Design review of a minibinder against a Leptospira STAS domain protein

Target sequence: MSETPETIEITPDLATLFNDYYAFRTVLMDAVAKKPKNIVLNLGGIPMMNSVAISSLVWFLKNARSQGISCTISAIHPDLLNTFEILNLKEYLDAQ

Starting binder sequence: SKREERIRKLAWNLADELLPAVKKAKKEGDKFAMEDFSLFLDVLENAYDSESFKEYIKKIRGIL

Computed backbone of the complex, before any changes:
Amino acid sequence: MSETPETIEITPDLATLFNDYYAFRTVLMDAVAKKPKNIVLNLGGIPMMNSVAISSLVWFLKNARSQGISCTISAIHPDLLNTFEILNLKEYLDAQ
Amino acid sequence: SKREERIRKLAWNLADELLPAVKKAKKEGDKFAMEDFSLFLDVLENAYDSESFKEYIKKIRGIL
Repeated sequence: MSETPETIEITPDLATLFNDYYAFRTVLMDAVAKKPKNIVLNLGGIPMMNSVAISSLVWFLKNARSQGISCTISAIHPDLLNTFEILNLKEYLDAQ
Repeated sequence: SKREERIRKLAWNLADELLPAVKKAKKEGDKFAMEDFSLFLDVLENAYDSESFKEYIKKIRGIL
């Protein structure tokens, strides 16, 4: 199937994250459902996430890893990285 | 310290944001969201060591 890519790249839209909590989760779920070999997240433009978005990201990293999907965070905004450090979420970042 | 104040403020703000989302997920029967939120509640509970905050997390978890 030509629609089963080796790599899916996700660059979340900042406005969508703030205005539609569900949209980010849907994008992540759709990507996992396609069962690519790799998913690349670009979080360089996202200085913060609300609780729903962080919840979705944590679930996504755990779920994709359990299926053998390689998850790489290609960039992460320094403020968001600091949030993950404070929350002790670095282990989820390493789930790649 | 400033570090502890940042952790406290972040933890409480995130929990406050999560509460209405938990209520909505429960009301709508969104089991995927409920699973996500259950995992994140564990993260929050471990991020800030305060008895009042842990009681708040327990209250939110009780909705699920």

All structures and outcomes here were computed rather than measured, so every effect on binding is a prediction.

Round 1. With E17L, predicted affinity fell. In the binder's first helix, E17 had rested against target N50 and hydrogen-bonded to the backbone of target S51. Leucine kept the N50 contact but had no polar group to make that bond, which probably explained the loss.

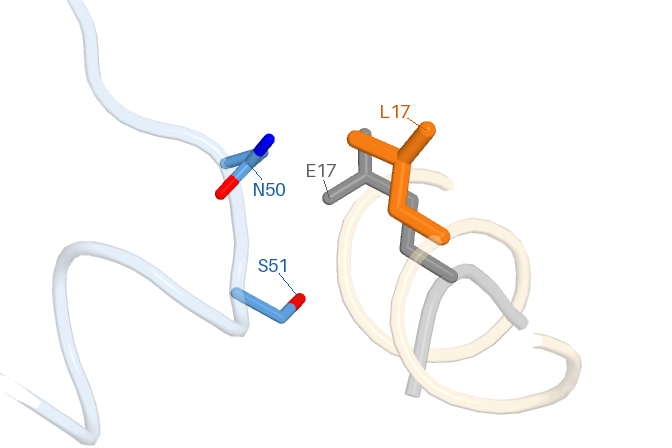
E17L beside target N50 and S51, with the old side chain in gray, the new one in orange and target residues in blue. In every panel, a dashed line is a polar contact in that particular model; the text goes by what most predictions agree on, which may be fewer bonds.

Round 2. E17Q was predicted to be tolerated, with no clear gain, so the starting design remained the incumbent. Glutamine preserved the contact with target N50 and the bond to the S51 backbone, and added another bond to S51. This suggested that hydrogen bonding mattered more here than negative charge.

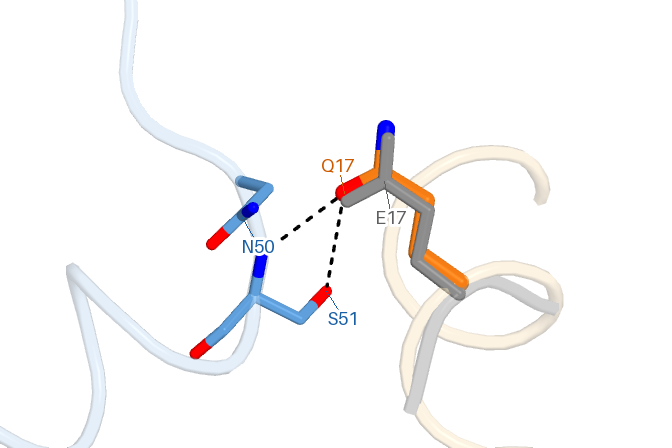
E17Q with target N50 and S51.

Round 3. V43F was expected to give a weaker binder. On the binder's second helix, valine had touched target L89, while phenylalanine also reached target V58 and Y92. Elsewhere, binder F32 lost its contact with target R25. The bulky ring may have shifted how the helix sat, though the contacts did not establish this.

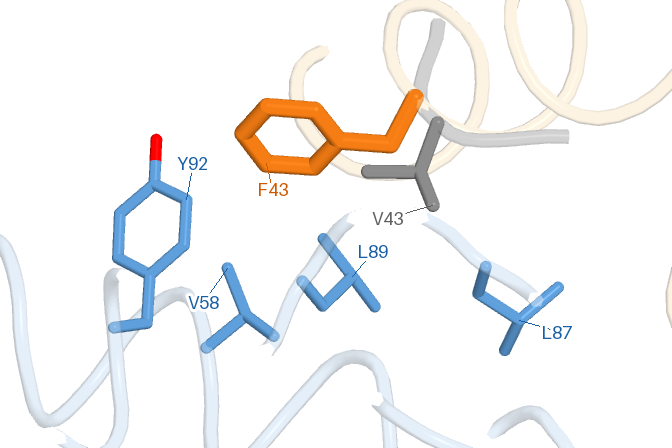
V43F among target V58, L87, L89 and Y92.

Round 4. Predicted affinity fell sharply with L14Q+F40I. Binder L14 and F40, one from each helix, had both lain against target S51 and L87, with F40 also covering I54 and S55. The variant could not be placed reliably on the target. Disruption of a central hydrophobic patch was plausible, but neither swap could be blamed alone.

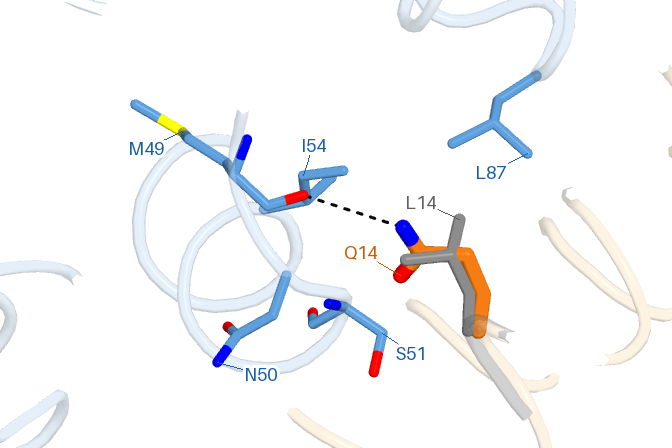
L14Q with target M49, N50, S51, I54 and L87.

Round 5. I7W was predicted to be damaging. Tryptophan kept the first helix's contact with target I86 and added a hydrogen bond to that residue's backbone. Farther away, target R25 changed its salt-bridge partner from binder D36 to D30, which lost its bond to target Y22. The local contacts did not explain the decline.

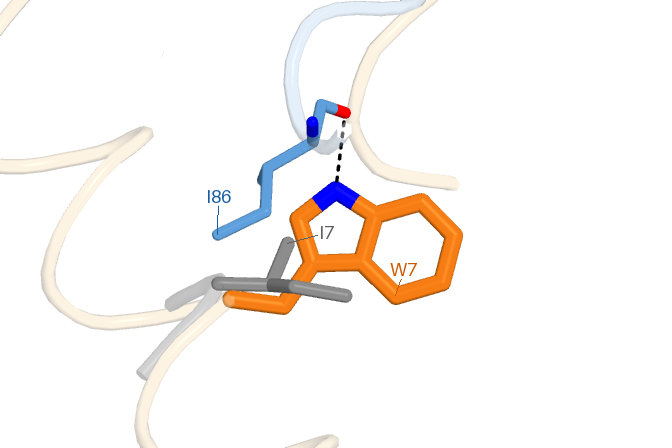
I7W next to target I86.

Round 6. E17T+V43F was expected to make a much weaker binder. Threonine hydrogen-bonded to target S51 but lost glutamate's bond to the S51 backbone and its contact with N50, while binder F43 engaged only target L89. Since V43F alone had cost less, the shorter side chain at position 17 probably added to the damage.

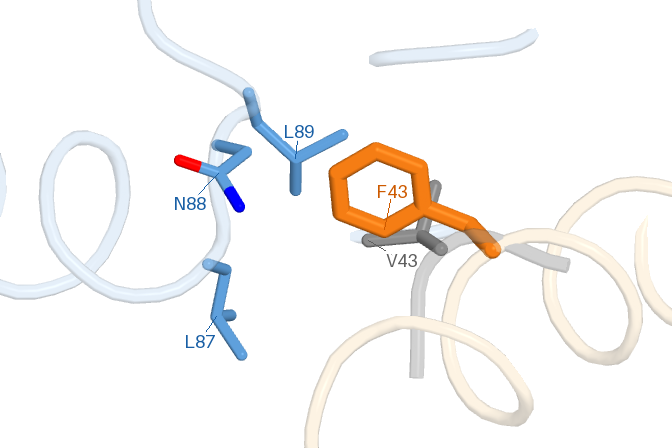
V43F near target L87, N88 and L89.

Round 7. L44F+A47G brought a large fall in predicted affinity. In the binder's second helix, F44 settled against target L87, which leucine had only grazed, while G47 lost alanine's contact with that same residue. Crowding by the ring or loosening of the helix by glycine could have contributed, but the swaps were not tested separately.

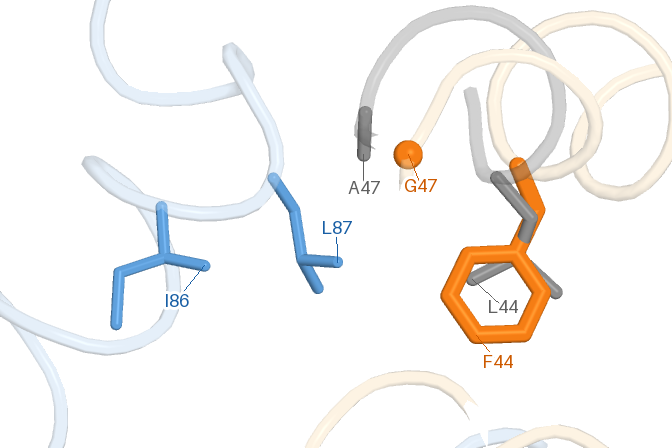
L44F+A47G opposite target I86 and L87.

Round 8. With F37Y, predicted affinity rose, and the variant became the incumbent. Phenylalanine on the second helix had sat against target V52 and S55, whereas tyrosine only brushed these and target Y22. Binder D36 gained a hydrogen bond to S55, but other contacts with target Y22 and R25 were lost. A hydroxyl may have suited this partly polar surface, though the contacts offered no clear reason for the gain.

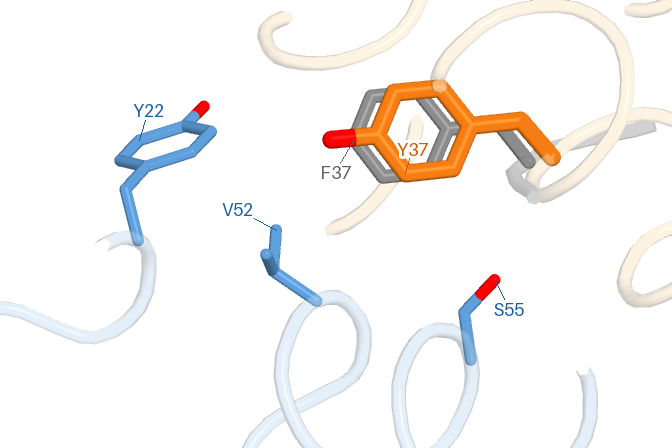
F37Y with target Y22, V52 and S55.

Round 9. D36A was predicted to be advantageous and was carried forward. Alanine gave up aspartate's hydrogen bond to target S55 but stayed against S55 and W59. Binder F32 and L39 now also met W59, and binder E28 bonded to target Y22. A small, uncharged side chain probably let the second helix fit better around the tryptophan.

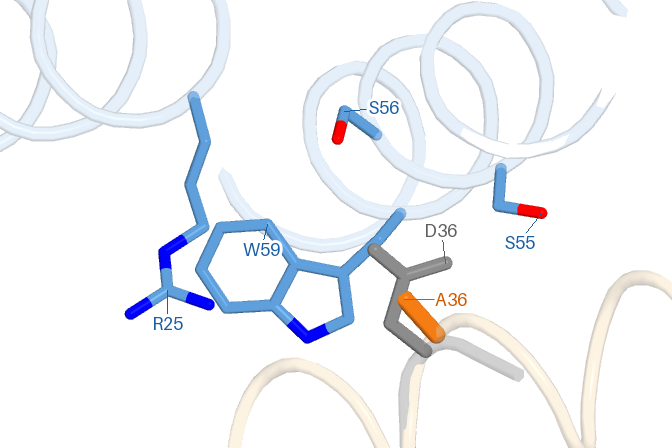
D36A facing target R25, S55, S56 and W59.

Round 10. S50E left predicted affinity about the same and was not kept. This binder loop position made no lasting contact with the target as either residue, consistent with the neutral result. A new contact between binder L39 and target V58 brought no evident benefit.

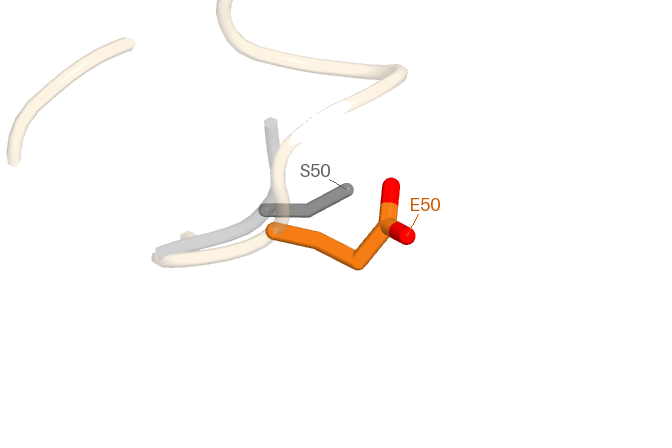
S50E, with no target residue close enough to be drawn.

Round 11. F40V was expected to yield a weaker binder. Valine still touched target I54 and S55 but no longer reached S51 or L87. This single swap suggested that the position needed a large hydrophobic side chain to span the patch.

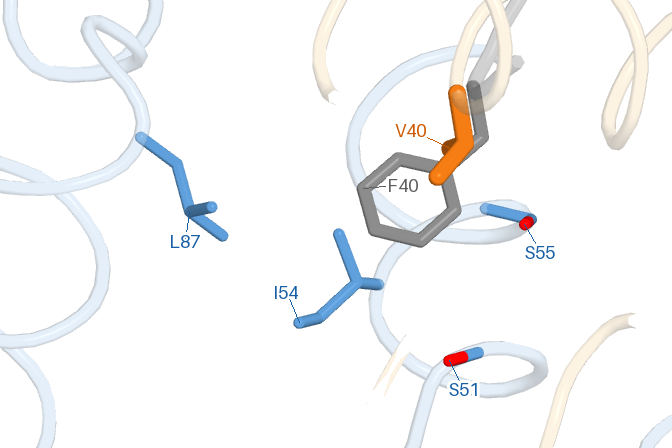
F40V with target S51, I54, S55 and L87.

Round 12. L14H was predicted to be tolerated, and the incumbent stood. Histidine lost leucine's packing against target S51, I54 and L87, but kept the backbone hydrogen bond to S51 and added one from its side chain. The polar contact may have offset the lost packing.

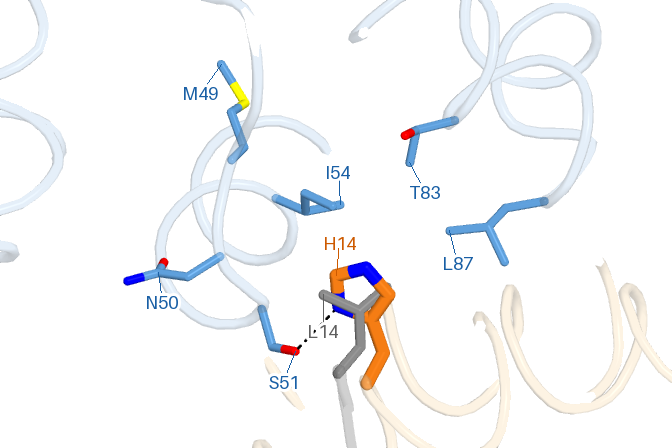
L14H among target M49, N50, S51, I54, T83 and L87.

Round 13. Predicted affinity rose with A33M+E35K, and both second-helix swaps joined the incumbent. Methionine lay against target R25, which alanine had scarcely reached, and lysine kept glutamate's contact with target W59. Binder L39 traded target K62 for V58. Better cover of the arginine or a positive charge near the aromatic ring could have helped, but neither swap was isolated.

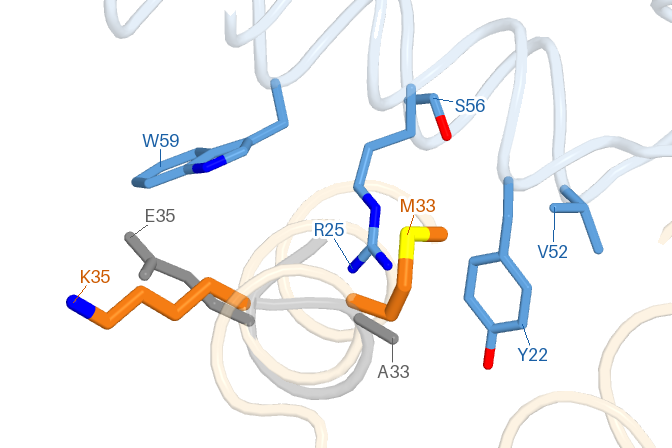
A33M+E35K with target Y22, R25, V52, S56 and W59.

Round 14. F32E+A36D was predicted to be damaging. Both new acids formed salt bridges with target R25, and binder D36 bonded to target S56. However, the packing of binder F32 against target R25, M29 and W59 disappeared, as did binder D30's bridge to R25 and binder E28's bond to target Y22. The new charge pairs apparently did not repay those losses, in line with the preference for alanine in round 9.

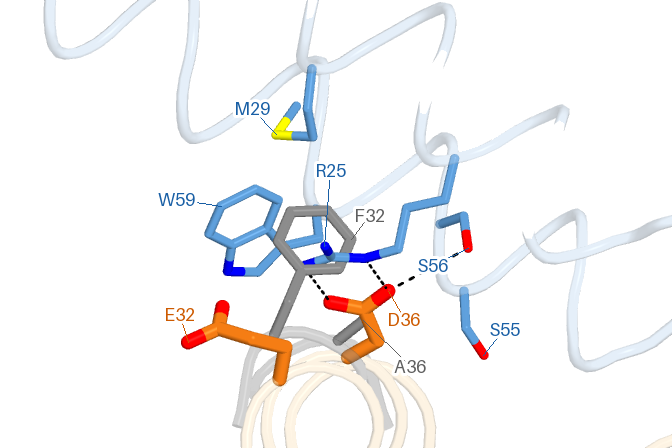
F32E+A36D near target R25, M29, S55, S56 and W59.

Round 15. With L10P, predicted affinity held roughly level, and leucine was retained. Proline kept the contact with target I86 but lost T83 and L87. Meanwhile, binder R3 gained hydrogen bonds to target N88 and the I86 backbone. These may have compensated for a residue that usually disturbs helices.

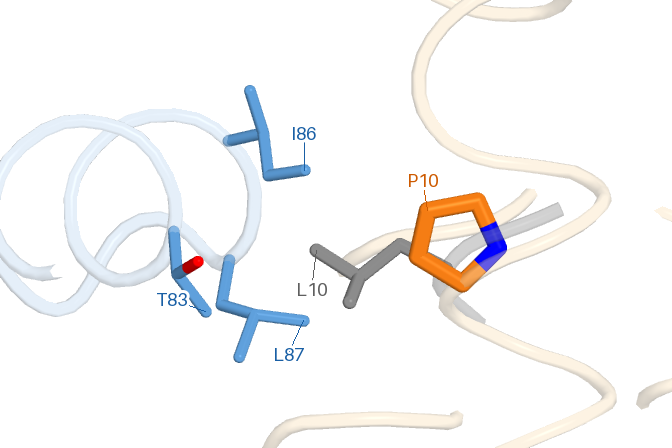
L10P beside target T83, I86 and L87.

Round 16. N46T was predicted to be tolerated but was not adopted. Both side chains at this second-helix position only skimmed target N88, so there was probably little to gain or lose.

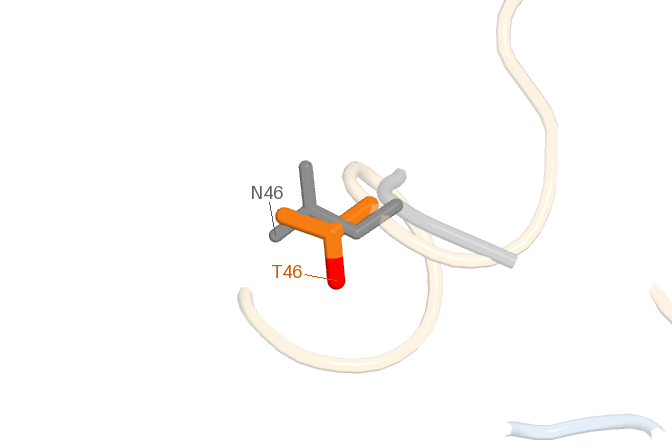
N46T, with no target residue within drawing range.

Round 17. E28A was expected to bind about as well as the incumbent, which stayed in place. Alanine removed the hydrogen bond from the end of the binder's first helix to target Y22, suggesting that this bond contributed little.

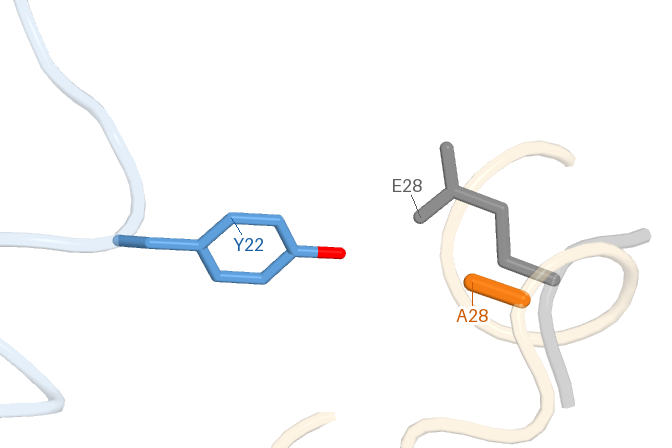
E28A with target Y22.

The best design was the incumbent from round 13, carrying A33M+E35K+D36A+F37Y. It was expected to be a far stronger binder than the starting design, and its interface was modelled with confidence.

Final binder sequence: SKREERIRKLAWNLADELLPAVKKAKKEGDKFMMKAYSLFLDVLENAYDSESFKEYIKKIRGIL

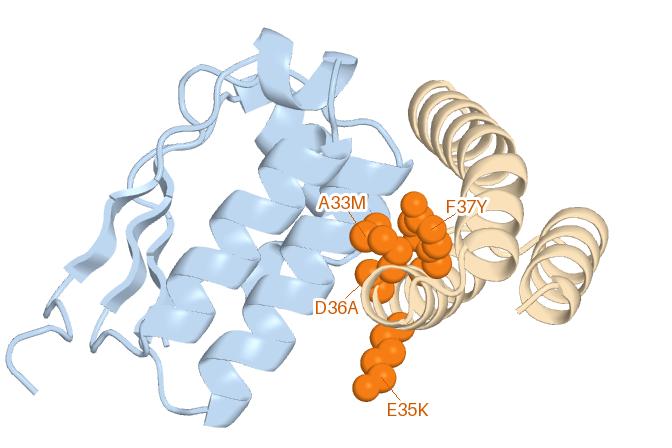
The final complex, with the target in pale blue, the binder in pale orange and side chains that differ from the start as orange spheres.

Overall, the predictions favored a hydrophobic centre, with binder F40 spanning target S51, I54, S55 and L87. Binder L14 shared that patch, although histidine could replace it. Alongside, binder position 17 did best with glutamate or glutamine, both able to hydrogen-bond to the target S51 backbone. Around target R25 and W59, the favored binder combined an aromatic F32, a small uncharged A36 and the M33 and K35 pair, with Y37 nearby against target V52 and S55.

Along target I86, L87 and L89, the predictions favored keeping the binder's aliphatic I7, V43, L44 and A47, since every variant that put an aromatic ring there fared worse. They also argued against shrinking binder F40, placing leucine at 17 or pairing acids at 32 and 36, even when those acids formed salt bridges.